How can a small protein grip a site where greasy side chains sit among charged ones? On the phage head closure protein from Campylobacter, an isoleucine and a tryptophan share a surface with lysines, aspartates and an arginine, so a binder has to cover nonpolar atoms while leaving each charge a partner or access to water. Every structure and binding effect described here is computed, not measured.

The target's sequence: MIKDKKISILGYVSTTNEYGEVEKQQQYLLKDVWAYVRQLSAKEAYERAQIQSEAEILFTVNFNEALKDKSLIDYEIKFRGNTYQITGIDYYEFGKRDVKIYAKPKGNNHN

The starting minibinder, of 82 residues: SYSDAEMRRIAIEELIAQLRDKGAEEIVLIDPDTVKVEFEDNKLEIELLDVSQRGNVVTGTIRLRDEDGDTGEDIIEKDLNQ

Predicted structure:
Amino acid sequence: MIKDKKISILGYVSTTNEYGEVEKQQQYLLKDVWAYVRQLSAKEAYERAQIQSEAEILFTVNFNEALKDKSLIDYEIKFRGNTYQITGIDYYEFGKRDVKIYAKPKGNNHN
Amino acid sequence: SYSDAEMRRIAIEELIAQLRDKGAEEIVLIDPDTVKVEFEDNKLEIELLDVSQRGNVVTGTIRLRDEDGDTGEDIIEKDLNQ
Repeated sequence: MIKDKKISILGYVSTTNEYGEVEKQQQYLLKDVWAYVRQLSAKEAYERAQIQSEAEILFTVNFNEALKDKSLIDYEIKFRGNTYQITGIDYYEFGKRDVKIYAKPKGNNHN
Repeated sequence: SYSDAEMRRIAIEELIAQLRDKGAEEIVLIDPDTVKVEFEDNKLEIELLDVSQRGNVVTGTIRLRDEDGDTGEDIIEKDLNQ
């Protein structure tokens, strides 16, 4: 369960330009952090689909203060040129080192 | 309980086993505490920094370094009752 890959966690920040227009800009919550990456088994994926929390991939990262008190479901993960939508988060234990992030591919490569 | 050297060997063996399970194409133990590993798309150097034992669990702290020199730290555990 070695964190041997690198991922980024990104969100969107709404800003107002000099004309008063609201713009959404992508902003890194964490950039290039070490992660354990595993594809879910068919059984795991099926079970999550039954509760409408679909996932195909698990990312496990070390706890980081930047993650504290965040709703990570509103964030995306970039890994190896692909973007993943976060569908679930599991803090393994109180005050934990590991944060488990369940995700599915976002409609990649079209835009 | 095990000596420091025995705990380091246990941790390194567990590290190598996990790397093989993840599909490592090549694993080289370059010294008693340092492993070079190649995967299909990246290469890492992994160093065992420290070991400890609590009950039946040997815990090792590792440092990973990629080709760009970026580093990360992680933990390896081996339950001796398995």

At the start, the binder's Gln18, Leu19 and Ile76 gather around target Ile2, while its Leu44 and Leu64 lie against target Asp4 and Trp34. Binder aspartates pair with target Lys3, Lys6 and Arg80, and binder Lys22 with target Asp4. Each candidate is made from the best design so far and compared with it, and only improvements are carried forward. Residues belong to the binder unless assigned to the target.

What does Q18Y do in the first helix? Predicted binding stays about the same. Glutamine touches target Ile2 and hydrogen-bonds to the backbone of target Met1, whereas tyrosine rests on both and bonds to the Ile2 backbone. Contacts shift elsewhere too, with Lys22 losing its salt bridge, so gains and losses may cancel.

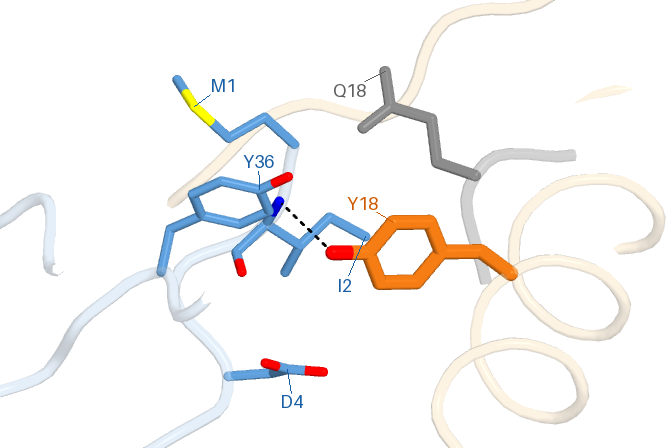
Q18Y is shown with the old side chain in gray, the new one in orange, and target Met1, Ile2, Asp4 and Tyr36 in blue. In every panel, a dashed line is a polar contact in that particular model; the discussion ignores those that don't recur across predictions.

How does D74E fare in the fifth strand? It is computed to be unfavorable. Asp74 lies against target Lys3, pairing with its charge and hydrogen-bonding to its backbone. Glutamate keeps the charge, but the candidate has no reliable placement, so the exact position of the carboxylate may matter.

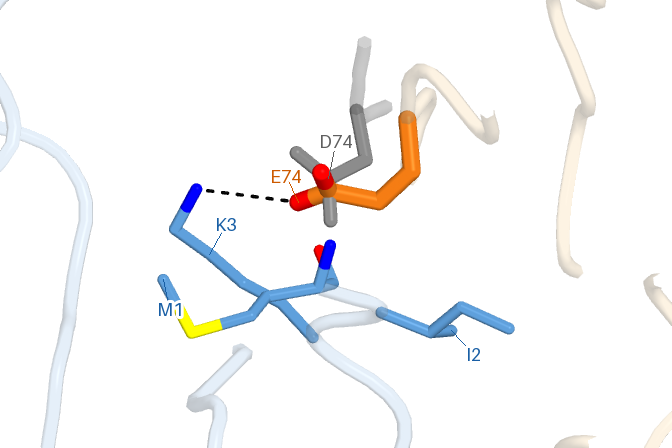
D74E appears beside target Met1, Ile2 and Lys3.

What follows from N42R in the third strand? The mutation is predicted to strengthen binding and is carried forward. Asparagine only grazes target Asp4 and Lys5, while the longer arginine forms a salt bridge with the former and leans on the latter. These gains apparently outweigh its closeness to the positive charges of target Lys5 and Arg80.

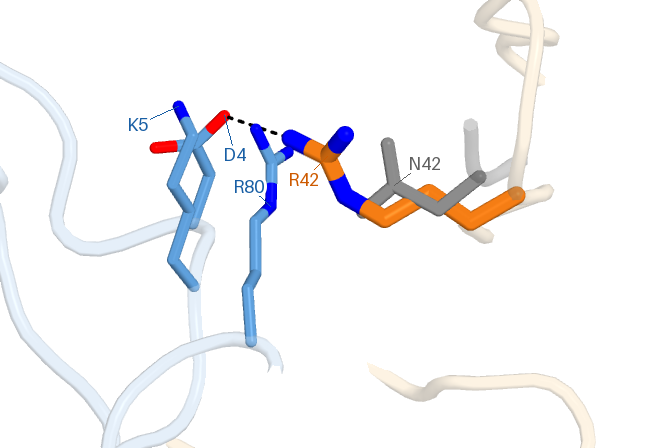
N42R is drawn with target Asp4, Lys5 and Arg80.

What about L15M in the first helix with L44I in the third strand? The pair is computed to be roughly neutral. Either side chain at 15 merely brushes target Ile2, and position 44 trades contact with target Trp34 for target Asp4. Both positions stay hydrophobic, which may explain the tolerance.

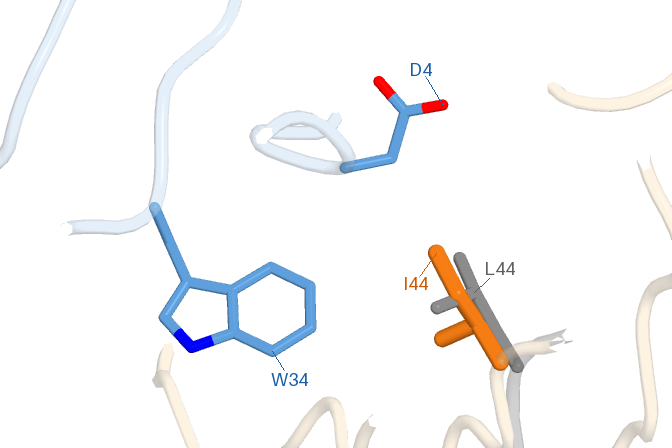
L44I is shown near target Asp4 and Trp34.

How do L64Y and D74N act together? They are predicted to weaken binding greatly, and no dependable complex emerges. Leu64, in the fourth strand, sits against target Asp4 and Trp34, where tyrosine may be too bulky. Asparagine at 74 removes the charge facing target Lys3. Either change could be responsible.

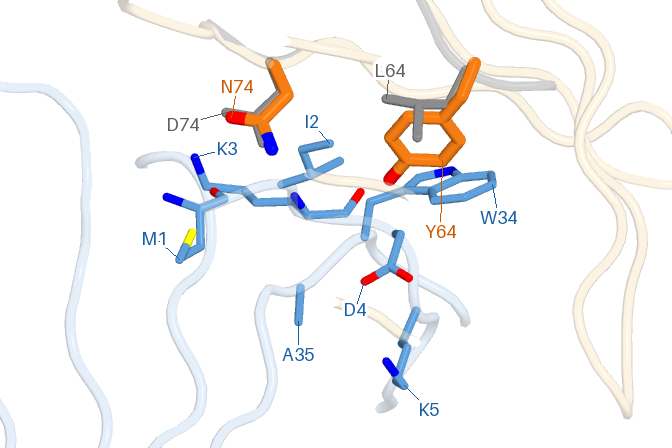
D74N and L64Y are laid onto the earlier design's pose, near target Ile2, Lys3, Asp4 and Trp34.

What does D31S do in the first strand? It leaves computed binding essentially unchanged. Neither aspartate nor serine keeps up any contact with the target, which fits an exchange of small polar residues away from the interface.

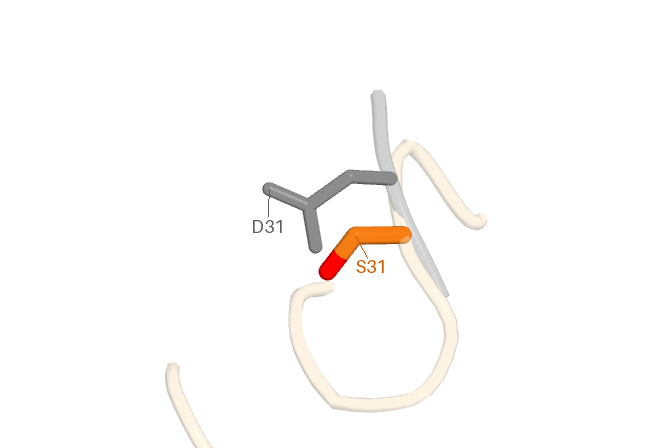
D31S is shown with no target residue close enough to draw.

What happens with R42G and D74Q? This candidate is computed to be unfavorable. Glycine gives up the arginine's contacts with target Asp4 and Lys5. Gln74 keeps the backbone hydrogen bond to target Lys3 and touches target Ile2, but cannot form a salt bridge. Both mutations remove charge pairing, and their effects are not separated.

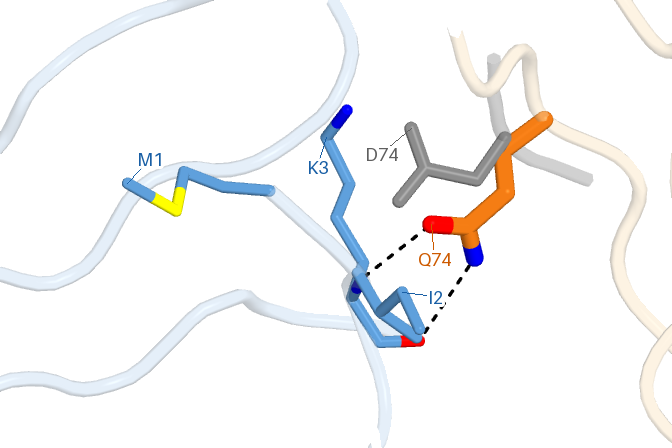
D74Q is drawn beside target Met1, Ile2 and Lys3.

How does D70V fare in the fifth strand? Weaker binding is predicted. Aspartate forms a salt bridge with target Lys6, whereas valine simply rests against that lysine and target Trp34. The added nonpolar contact seems not to repay the lost charge pair.

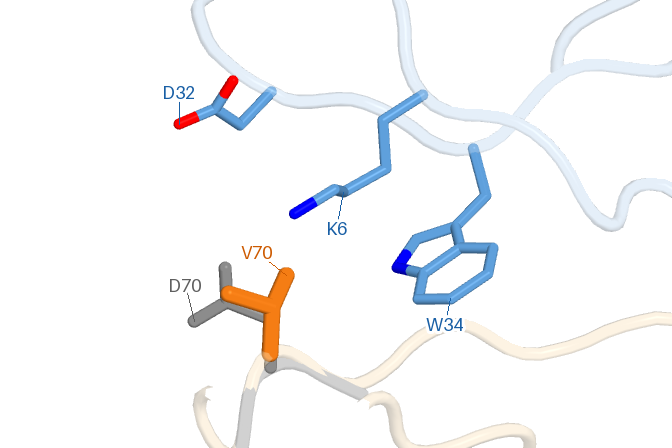
D70V appears with target Lys6, Asp32 and Trp34.

What comes of combining L15A with D74E? The combination is computed to be strongly unfavorable, with no trustworthy bound arrangement. Leu15 hardly reaches target Ile2, while Asp74 engages target Lys3 closely. Glutamate's earlier result makes it a suspect, though alanine may add to the damage.

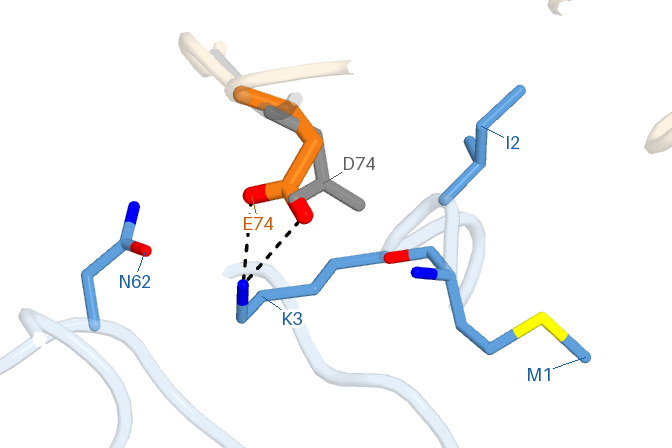
D74E is shown with target Met1, Ile2, Lys3 and Asn62.

What about L19K in the first helix with D68S in a loop? Together they are predicted to weaken binding. Position 19 leaves target Ile2 to pair with target Asp4, while Lys22 and Arg42 lose their bridges to that aspartate, suggesting competition for it. Serine also gives up the salt bridge between Asp68 and target Lys6.

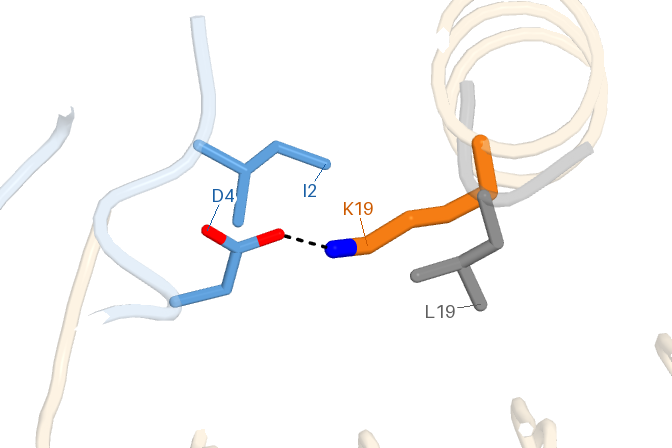
L19K is drawn near target Ile2 and Asp4.

What does D74P do? A large loss of binding is predicted, and the binder cannot be placed with confidence. Proline lacks the carboxylate that pairs with target Lys3. It also has no backbone amide hydrogen and tends to distort strands, which probably compounds the loss.

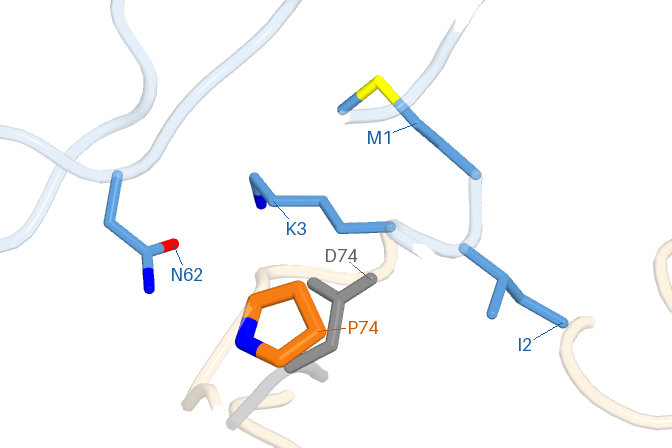
D74P appears beside target Met1, Ile2, Lys3 and Asn62.

How does a candidate carrying L15F, I62M, R65H and D66S fare? It is computed to be highly unfavorable, and its position on the target is uncertain. Leu15 and Ile62 only skim target Ile2, as Arg65 does target Trp34. Asp66, in the fourth strand, lies on that tryptophan and pairs with target Lys6, so its removal is a plausible but unproven cause.

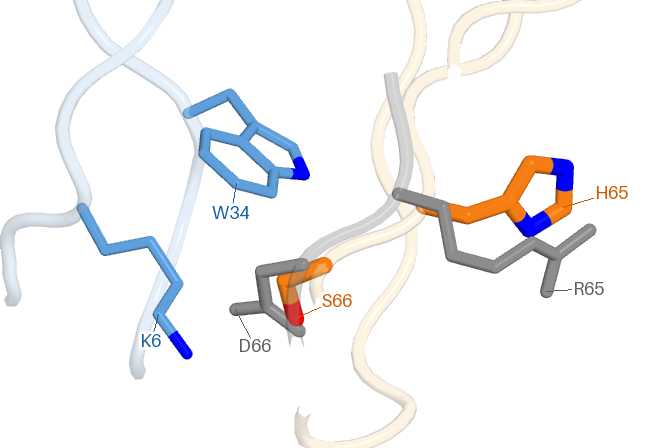
D66S and R65H are shown with target Lys6 and Trp34.

What is the effect of R42K with L64V? They are predicted to weaken binding sharply, leaving no convincing complex. Lysine keeps the charge facing target Asp4 but lacks arginine's broad hydrogen-bonding group, and valine may be too short to span target Asp4 and Trp34 as leucine does. Chemically similar residues need not be interchangeable.

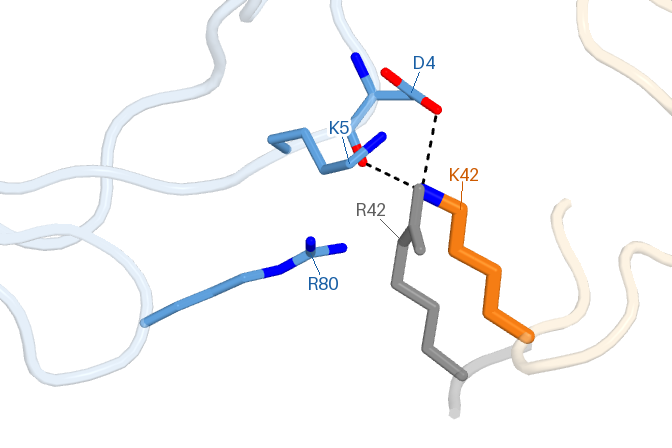
R42K is drawn with target Asp4, Lys5 and Arg80.

And D41E in a loop, together with L44Q? This pair is computed to be very unfavorable and yields no reliable pose. Lengthening Asp41 could upset its salt bridge with target Arg80, while glutamine puts a polar amide where leucine covers target Trp34. Neither mutation is tested alone.

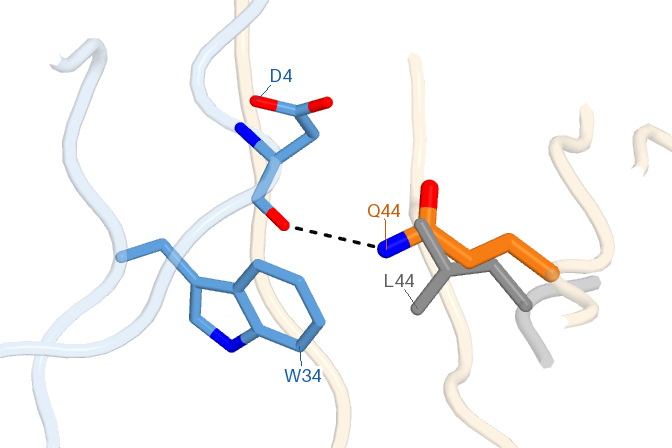
L44Q appears near target Asp4 and Trp34.

What happens when L15A, I46V, G72D and D74Q come together? The set is computed to be favorable, and all four enter the best design so far. In the fifth strand, Gly72 scarcely meets target Trp34, but aspartate lies against the ring and hydrogen-bonds to target Asn62. Gln74 loses the salt bridge to target Lys3 yet keeps the packing and backbone bond. Ala15 remains marginal and Val46 stays off the interface. Asp72 is a likely contributor, although nothing here isolates it.

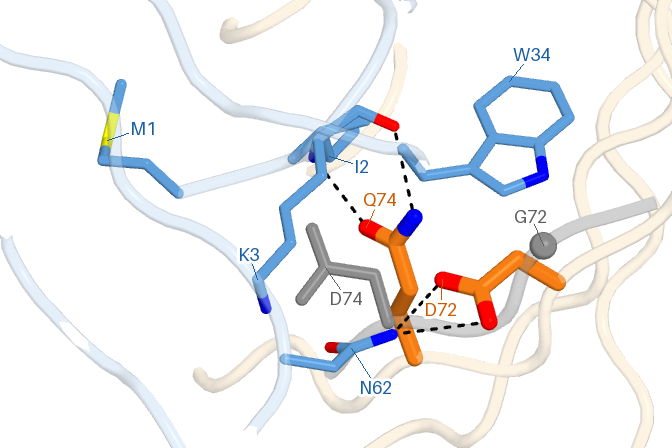
D74Q and G72D are shown with target Ile2, Lys3, Trp34 and Asn62.

How do I62E and D66Q fare in the fourth strand? Binding is predicted to weaken severely, with no credible placement. Ile62 by now rests on target Ile2, where a carboxylate would probably be costly to bury. Glutamine at 66 also removes a charge that pairs with target Lys6.

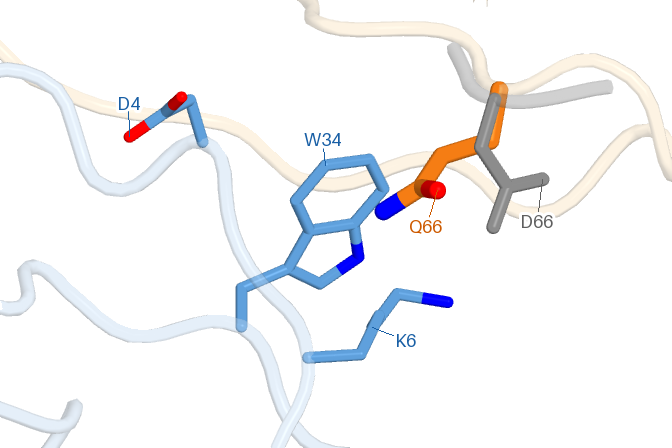
D66Q is laid onto the earlier design's pose, beside target Asp4, Lys6 and Trp34.

What do Q18A and L64H do? They are computed to be strongly unfavorable, and the bound arrangement is unresolved. Alanine removes the side chain that lies along target Met1 and Ile2. Histidine brings a polar ring where Leu64 meets target Ile2, Asp4 and Trp34. Each replacement of Leu64 has fared badly, though always alongside another mutation.

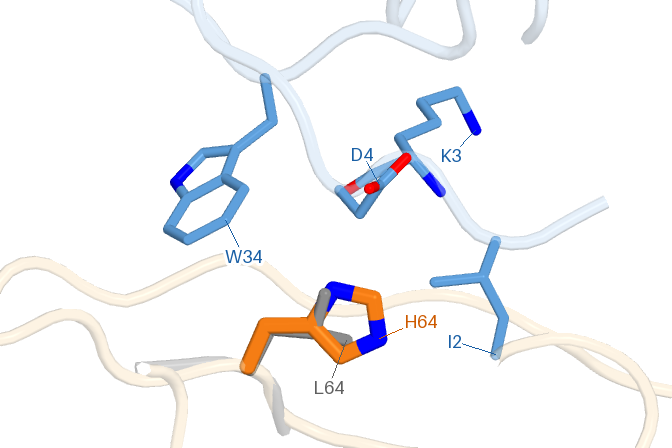
L64H is laid onto the earlier design's pose, near target Ile2, Lys3, Asp4 and Trp34.

What about I62V with D72L? The prediction is weaker binding. The shorter valine no longer reaches target Ile2. Leucine at 72 contacts target Lys3 and Trp34 but cannot supply aspartate's hydrogen bond to target Asn62. Either loss might outweigh the new packing.

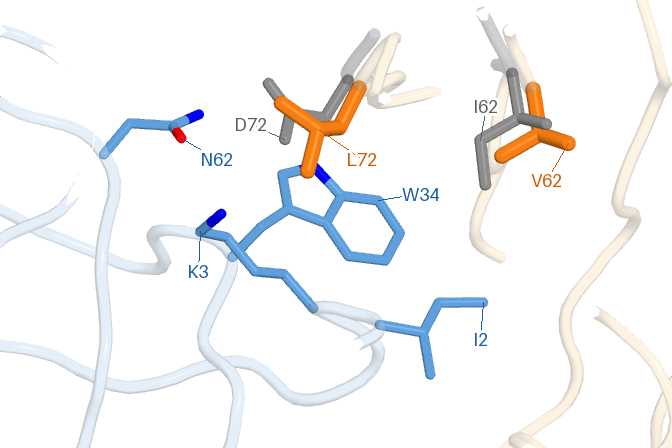
D72L and I62V are drawn with target Ile2, Lys3, Trp34 and Asn62.

What comes of K22G in the first helix with F39M in the second strand? They are predicted to strengthen binding, and both are kept. Position 22 gives up its hold on target Ile2 and its salt bridge with target Asp4, forming instead a backbone hydrogen bond to target Lys5. Phe39 hardly touches target Asp4, whereas flexible methionine settles against it and target Lys5. Arg42 loses its bridge to target Asp4 but also its close approach to target Lys5 and Arg80. A snugger fit may compensate for the lost charge pairs, with the credit undivided between the mutations.

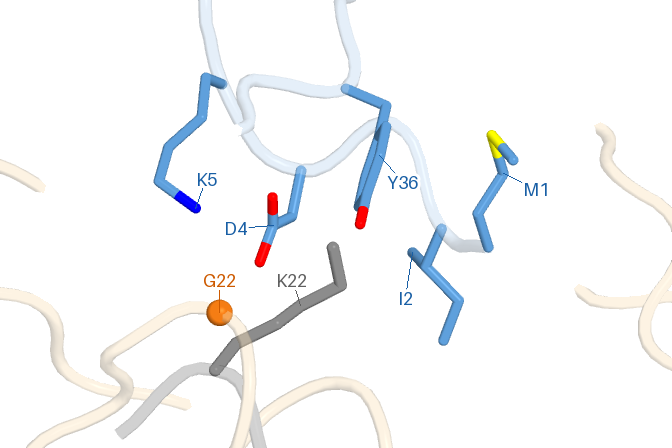
K22G is shown with target Ile2, Asp4, Lys5 and Tyr36.

Which design is best overall? It carries L15A, K22G, F39M, N42R, I46V, G72D and D74Q. Its interface is modelled with confidence, and its predicted binding is far more favorable than that of the starting design.

Its sequence: SYSDAEMRRIAIEEAIAQLRDGGAEEIVLIDPDTVKVEMEDRKLEVELLDVSQRGNVVTGTIRLRDEDGDTDEQIIEKDLNQ

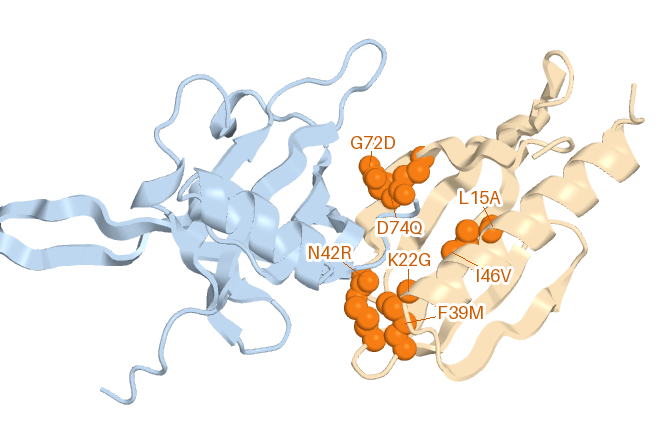
The whole final complex shows the target in pale blue and the binder in pale orange, with side chains that differ from the start as orange spheres.

What does this target want from a binder? The predictions favor a hydrophobic center, with Leu19, Ile62, Leu64 and Ile76 around target Ile2, Leu44 and Leu64 against target Trp34, and Met39 along target Asp4 and Lys5. They favor acidic partners around it: Asp66 and Asp70 for target Lys6, Asp41 for target Arg80, and Asp72 as a hydrogen-bonding partner for target Asn62. Gln18, Gly22, Arg42 and Gln74 hold the target's N-terminal stretch through hydrogen bonds involving backbone atoms. Position 74 accommodates aspartate or, in suitable company, glutamine, both of which bond to the backbone of target Lys3.

The clearest things to avoid, on these predictions, are glutamate or proline at 74 and valine in place of Asp70. Combined mutations also argue, less directly, against replacing Leu64 or Asp66 and against polar or charged side chains at 19, 44 and 62.